The target is the adapter protein MecA 1/2 from Bacillaceae: MKLERLTPSQFKIFLTFDDLQERGLSQEKLWDDLPLLQALFHDMMFEASEALNFELVGLLSIKVYLLQAQGMLLYVTQEESDERDDYVEMQVTLDESNELLFEFADFEDMIQLARTTEPLNLNKGKVYYYKDHYYLYFKEQTLDTYGLDNMIAILSEFSSASLIPLAMIEEYGKVVLEKDALQSIRYHFKH

The starting design is a 63-residue minibinder: MTVRVRFEREGNRRILTAIIADDDDDDDEEAERKLREFRRELREGLRNARNIVIRFRFPFRPR

Modelled complex:
């Protein structure tokens, strides 16, 4: 388990799948038993409080990102609330869209993609900037038009599939081009 | 134990919410039925989802 303090009221925990197994937890069991999940998070918050040498009390909010190849990334926020509620809230946001997110090492490669795809009338996309990389995002409706396999083949010539989830890039990154990104790039970078 | 569940849909995005209060005045059988419903919907959603974000909020007291 890796701990990193971000602010006086927020810290980050990284758990590998091996860390979860050592605590006797599988992904299936974890989501099926909310009291068990609360007990796990309680123990982890106690360990974090001791390791970081500061006091955690009150209402905690934990945001969990599932990292397919690595494990779980937790952002823990101590909220400034005077309410003493004896309740637990779990909210799960499930996005069932088929979508593509590709990481570009160099913006020039994105310009080349935009030029190469002009004859295909592939005009859409959204561009983010996050931690020294550009990310190109296509939502499900675009995939329905061109086919998932065709889009992956084309995008892979210029970029790599993102290892970072879209949810993290939306939370901590910056939007560079909100919509119609390939059309916009062609317009601004003509020949 | 009092359990409230909420299931919302926004296009291809589903939001599943469970609120659990440990009180003395509720029917544990009803609470268990609601939790089973929530777990069923969650299991179904996890099967189909591509992006999953979980928010968990609780009061914390050291030891």
């Amino acid at each position: 388990m890796k701990l990193e303090r971000l602010t006086p009221s927020q810290f980050k925990i990284f758990l590998t799948f091996d860390d979860l197994q050592e605590r006797g937890l599988s992904q299936e069991k974890l989501w099926d038993d909310l009291p068990l999940l609360q007990a796990l998070f309680h123990d982890m918050m106690f360990e974090a409080s001791e390791a970081l040498n500061f006091e955690l009390v009150g209402l905690l909010s934990i945001k969990v990102y599932l990292l397919q190849a690595q494990g779980m990334l937790l952002y823990v926020t101590q909220e400034e609330s005077d309410e003493r509620d004896d309740y637990v809230e779990m909210q799960v946001t499930l996005d069932e869209s088929n979508e593509l997110l590709f990481e570009f090492a160099d913006f020039e490669d994105m310009i080349q993609l935009a030029r190469t795809t002009e004859p295909l009338n592939l005009n859409k996309g959204k561009v983010y900037y996050y931690k020294d990389h550009y990310y190109l995002y296509f939502k499900e409706q675009t995939l329905d038009t061109y086919g998932l396999d065709n889009m992956i083949a084309i995008l892979s010539e210029f970029s790599s599939a993102s290892l970072i989830p879209l949810a993290m890039i939306e939370e901590y990154g910056k939007v560079v081009l909100e919509k119609d990104a390939l059309q916009s790039i062609r317009y601004h970078f003509k020949h | 134990m009092t359990v409230r569940v909420r299931f919302e849909r926004e296009g291809n995005r589903r939001i599943l919410t469970a609120i659990i209060a440990d009180d003395d005045d509720d029917d544990d059988e009803e609470a268990e039925r609601k939790l089973r419903e929530f777990r069923r919907e969650l299991r179904e959603g996890l099967r189909n989802a591509r992006n999953i974000v979980i928010r968990f909020r609780f009061p914390f007291r050291p030891r």

The site is built around exposed strand edges. Binder strands 2 and 3 flank the target strand running from V88 to D95, and strand 3 also pairs with target L60 to V64. Binder helix 1 covers target W31, while a tail loop reaches target H42, M45 and F46. Structures and outcomes here all come from prediction rather than measurement. Residues belong to the binder unless assigned to the target.

In round 1, swapping L16E and F60I into the starting design is predicted to impair binding. E16 keeps its backbone bond to target V92 but stops packing against target L94. I60 loses the phenylalanine's hold on target H42, M45, F46, L56 and L60. Either loss of hydrophobic contact could be responsible, and the start remains the working design.

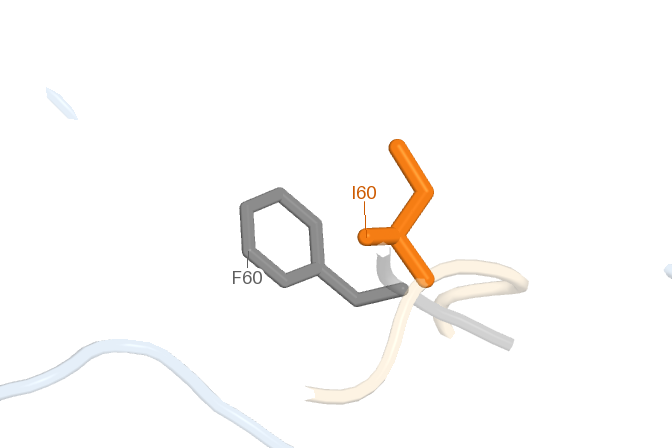
F60I, with the old binder laid onto the new pose: the old side chain is gray, the new one orange, and target residues, blue in other close-ups, are too distant to draw. Only one of the repeated predictions is pictured each time, with dashes for its possible hydrogen bonds; only those that persist from model to model count as bonds in the text.

Round 2 brings L16V and A49I. Predicted affinity worsens sharply, and no reliable complex emerges. Both original side chains rest against target L94, so shortening one and enlarging the other may spoil a close fit, even though both remain hydrophobic.

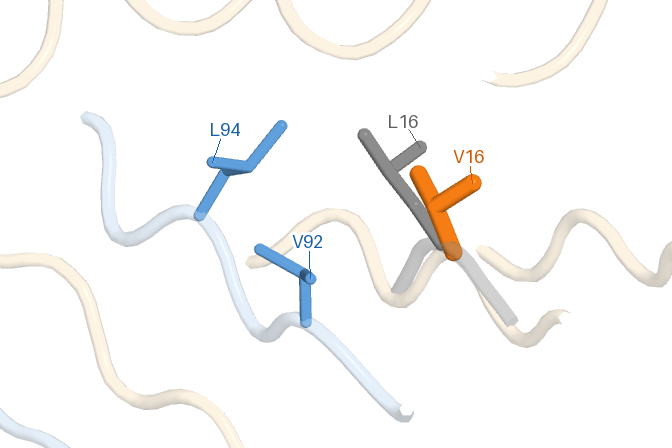
L16V beside target V92 and L94.

After N12T, R14Y, R43Y and F56I in round 3, modelled binding deteriorates badly. The binder cannot be placed with confidence, leaving the cause open. The swaps remove arginines that paired with target E96 and D32, along with a ring that lay against target L37, F41 and M90.

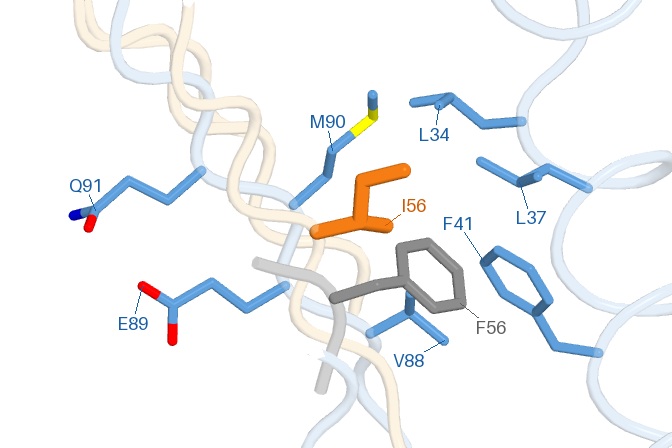
F56I, overlaid on the earlier pose, near target L37, F41 and M90.

With I20T and N51R in round 4, the predicted association improves. T20 preserves the backbone bond to target V88. R51 keeps its own to target D95, while adding a salt bridge to that aspartate and a hydrogen bond to the backbone of target E99. A long, positive side chain plausibly suits this acidic stretch. Both swaps enter the working design.

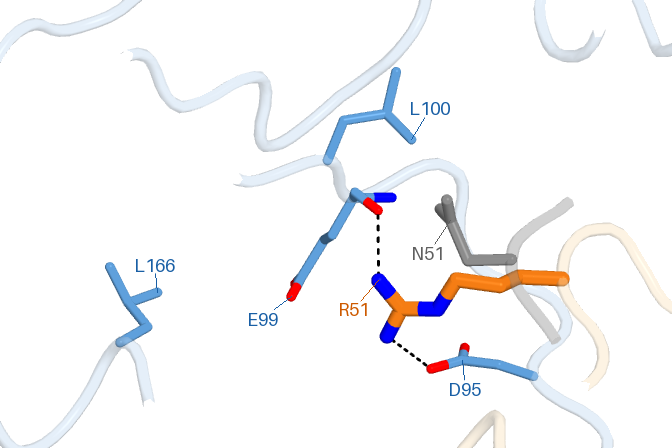
N51R with target D95, E99, L100 and L166.

The expected effect of round 5, L16S and R61Y, is strongly detrimental to affinity. Y61 finds target V57 and G58, but S16 loses both the backbone bond to target V92 and the packing against target L94. The new loop contacts apparently cannot make up for a loosened strand, and neither swap is kept.

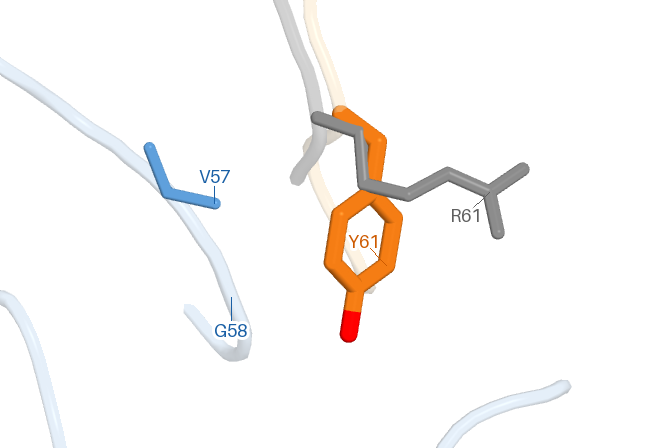
R61Y beside target V57 and G58.

Swapped into the working design in round 6, L16K and I54T severely impair predicted binding, leaving no dependable pose. I54 had nestled among target W31, V64, M90 and V92. Threonine there and lysine at 16 would both bring polar groups onto a greasy surface.

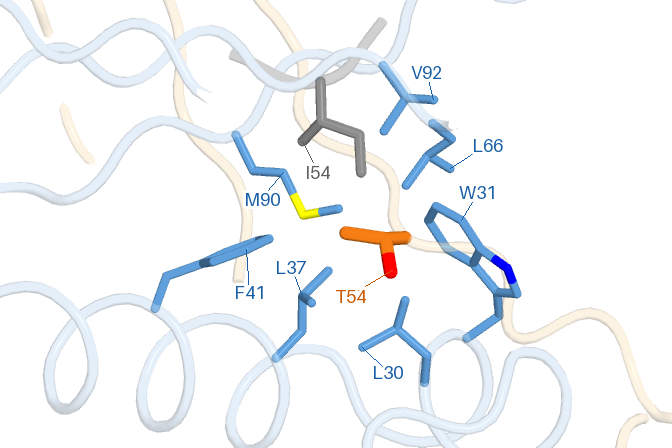
I54T, overlaid on the earlier pose, near target W31, M90 and V92.

Round 7 introduces R50D and R51E. Computed affinity falls steeply, and the binder's placement becomes uncertain. The arginines had lain along target D95 to E99, a segment rich in acids, so charge repulsion is a likely explanation.

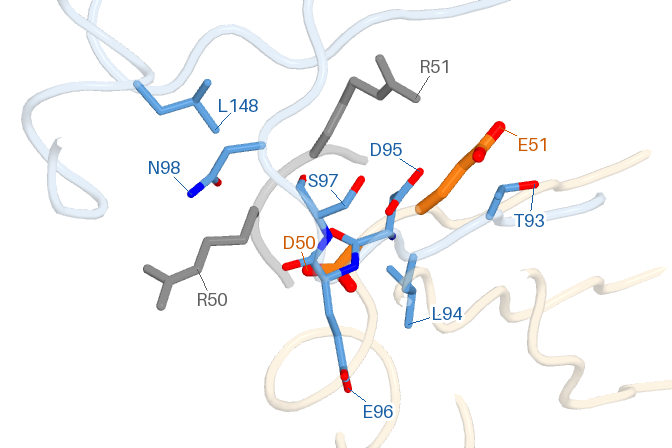
R50D and R51E, overlaid on the earlier pose, along target D95, E96, S97 and N98.

Predicted binding after F60R and R63Q, in round 8, deteriorates greatly, with no convincing complex to inspect. Both original residues touched target F46, and arginine is probably a poor substitute for a ring in the largely nonpolar pocket that held F60.

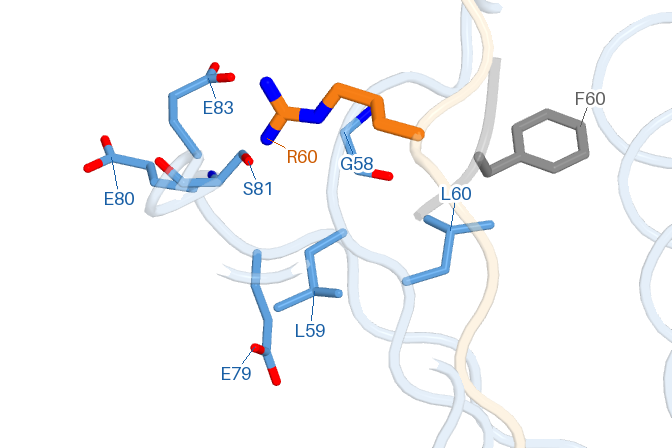
F60R, overlaid on the earlier pose, near target G58, L59, L60 and E79.

With I19V and R51G in round 9, the modelled association weakens. V19 still touches target E89 and also meets target Y87. G51 retains the backbone bond to target D95 but has no side chain for the salt bridge, consistent with a useful role for the arginine. The working design stays as it is.

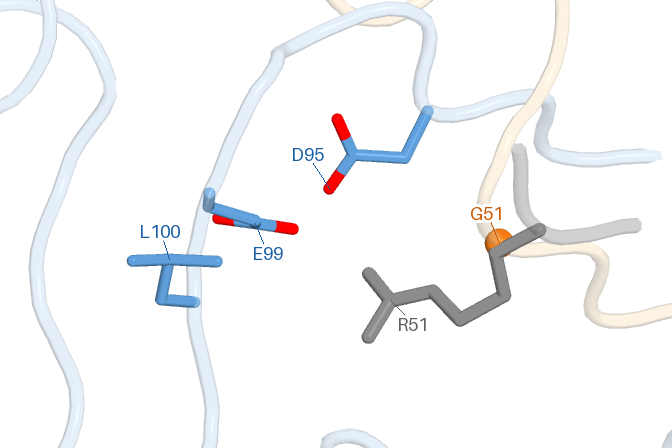
R51G with target D95, E99 and L100.

In round 10, the effect of L16E and F38L on predicted affinity is highly detrimental, and no trustworthy pose results. Glutamate again replaces a hydrophobic partner of target L94, while the smaller L38 may not reach target L34 as phenylalanine did.

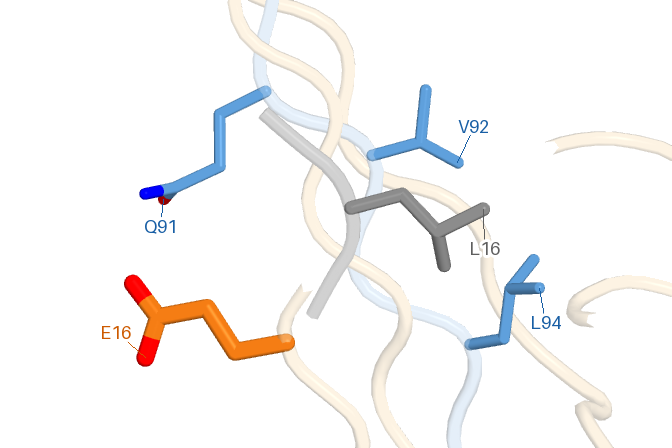
L16E, overlaid on the earlier pose, near target Q91, V92 and L94.

Swapping in R9Y and R55K for round 11 greatly impairs computed binding. Tyrosine cannot reproduce the salt bridge from R9 to target E96, and lysine leaves a positive charge at a position close to target K63. Without a settled structure, their contributions remain unclear.

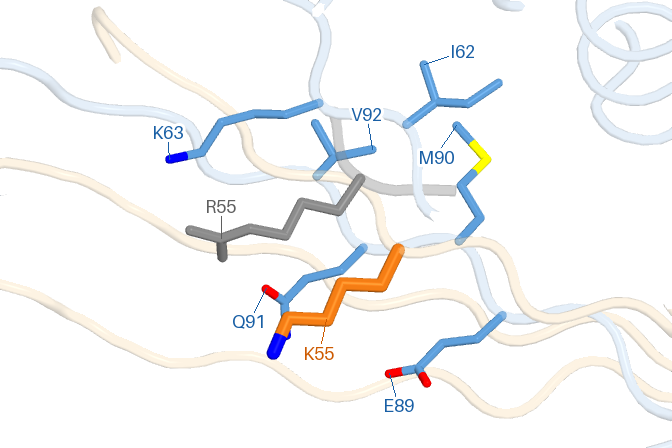
R55K, overlaid on the earlier pose, near target K63, E89 and Q91.

Round 12 pairs N12D with R43A. Expected affinity is much worse, and the binding arrangement is unresolved. D12 would place an acid beside target E96, while A43 gives up the salt bridge to target D32. Both plausibly make the binder a poorer match for an acidic surface.

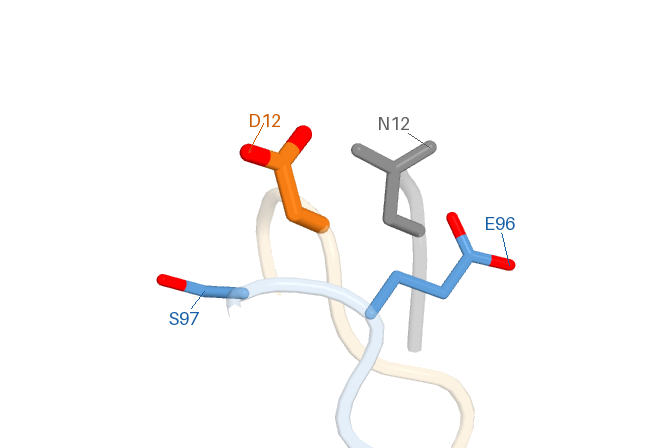
N12D beside target E96 and S97.

After V53T and F60W in round 13, predicted binding improves. T53 keeps its contact with target Y65 and its backbone bond to target T93, though it no longer leans on target K63. W60 meets the same target residues as phenylalanine did, including H42, M45 and F46, and its larger ring system may fill the pocket better. Both swaps carry forward.

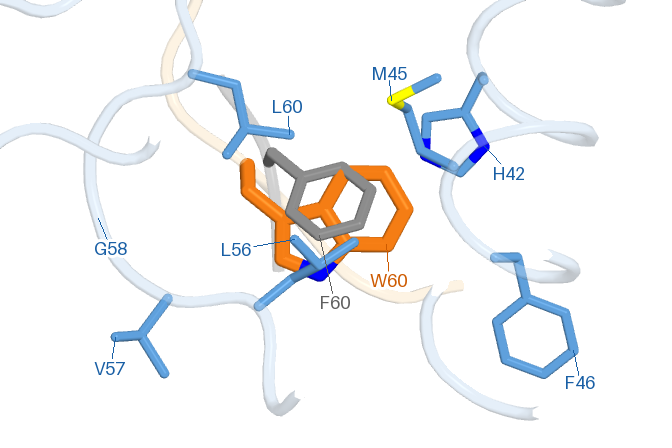
F60W among target H42, M45, F46, L56 and L60.

With L16F, R39Q, R50K and P59R in round 14, the computed association strengthens. F16 maintains the strand pairing and offers target L94 a larger hydrophobic surface. Q39 hydrogen-bonds to the backbone of target W31 and D32, and R59 forms a salt bridge with target D86; their predecessors only grazed the target. K50 loses a salt bridge to target E140 but retains the other contacts. The credit cannot be divided, and all four join the working design.

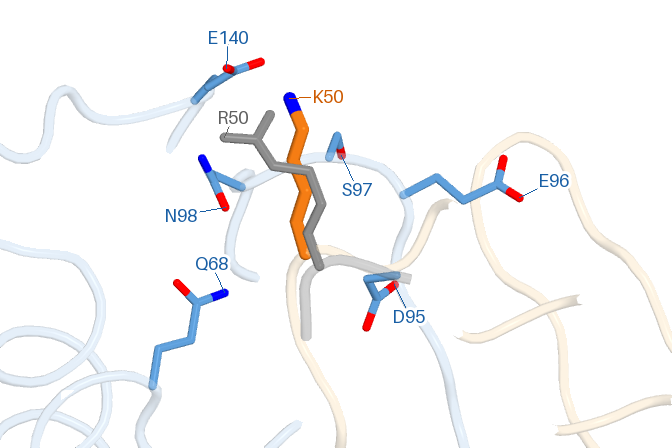
R50K with target Q68, D95, E96, N98 and E140.

The predicted effect of round 15, E10A and R13E, is detrimental to affinity. A10 still touches target P165, whereas E13 turns a salt bridge with target D95 into a meeting of like charges and loses a hydrogen bond to target S162. The charge reversal is the likelier cause, and both swaps are dropped.

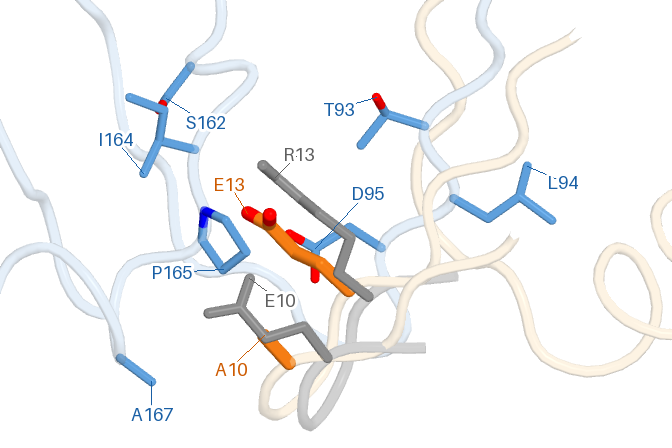
E10A and R13E near target D95, S162 and P165.

Placed in the working design in round 16, I19Y and T53K sharply impair modelled binding. Y19 loses contact with target Y87, while K53 keeps its backbone bond and adds packing against target T93. These modest shifts do not explain so large a decline, although both swaps remove β-branched residues, which generally favor strands.

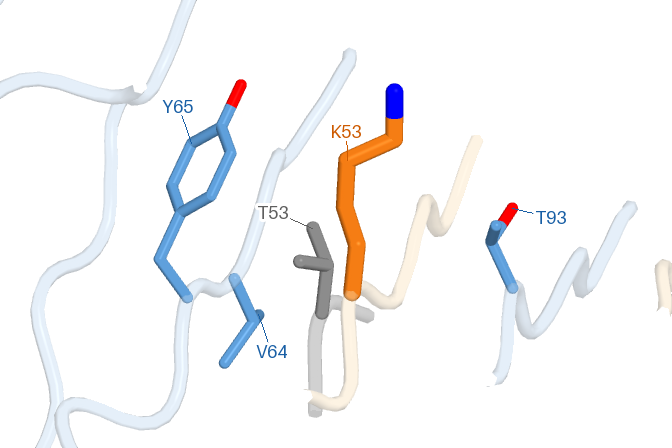
T53K beside target V64, Y65 and T93.

Round 17 brings N48Q and K50P. Predicted affinity worsens. Q48 only brushes target E96, and P50 trades backbone bonds to target Q68 and D95, plus contacts along target E96 to N98, for packing against target L94. Proline lacks an amide hydrogen and probably disrupts the strand pairing. Neither swap is retained.

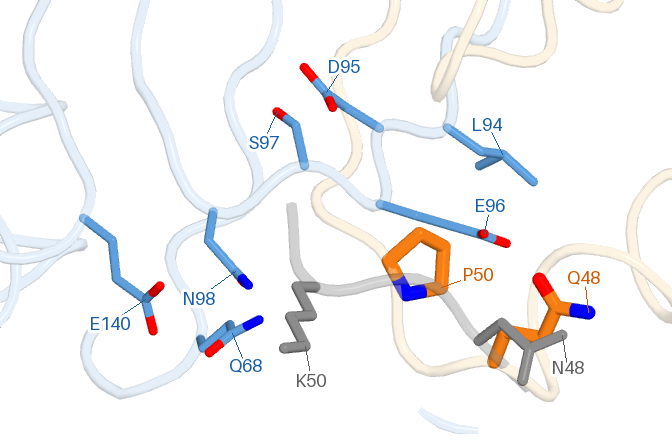
N48Q and K50P near target Q68, L94, D95 and E96.

After R13L and F56L in round 18, computed binding improves. L13 surrenders the salt bridge to target D95 but settles against target L163, I164 and P165, suggesting that hydrophobic contact can replace charge here. L56 keeps its contacts with target F41 and M90, leaves target Q38 and adds packing against target I62. Both swaps are adopted.

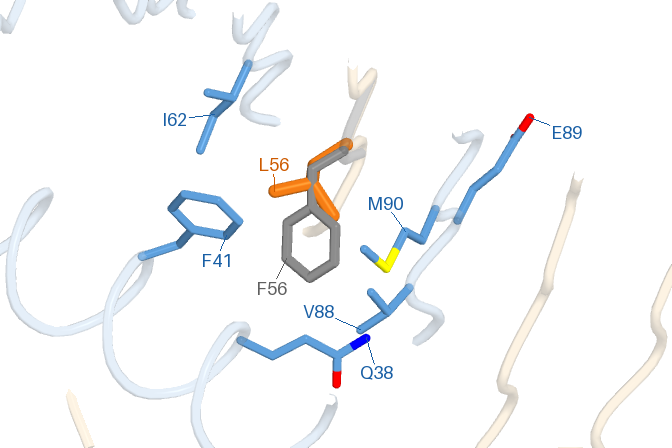
F56L among target Q38, F41, I62 and M90.

This working design is the best overall, with a confidently modelled interface and far better predicted binding than the start: MTVRVRFEREGNLRIFTAITADDDDDDDEEAERKLREFQRELREGLRNAKRITIRLRFRWRPR

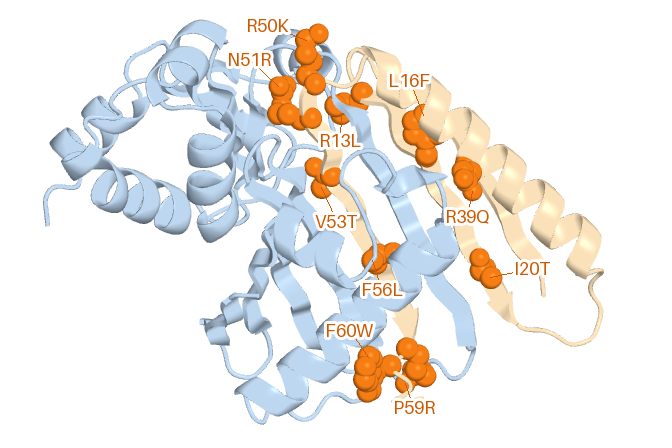
The final complex, with the target pale blue, the binder pale orange and side chains that differ from the start as orange spheres.

The predictions favor a binder whose strands 2 and 3 pair with the target's backbone and cover its nonpolar surface. Because swaps always come in groups, individual preferences are inferences. Position 16 appears to need leucine or phenylalanine against target L94, and position 60 a large aromatic ring beside target M45 and F46. Isoleucine suits 54, leucine or phenylalanine suits 56, and leucine at 13 reaches the patch around target I164. Valine or threonine fits at 53.

Around this core, the predictions favor positive side chains facing target acids: arginine at 51 for target D95, at 9 for target E96 and at 43 for target D32, with lysine or arginine at 50. They disfavor acids at 12, 13, 50 and 51, small or polar residues at 16 and 54, loss of the ring at 60, and proline where the backbone must pair.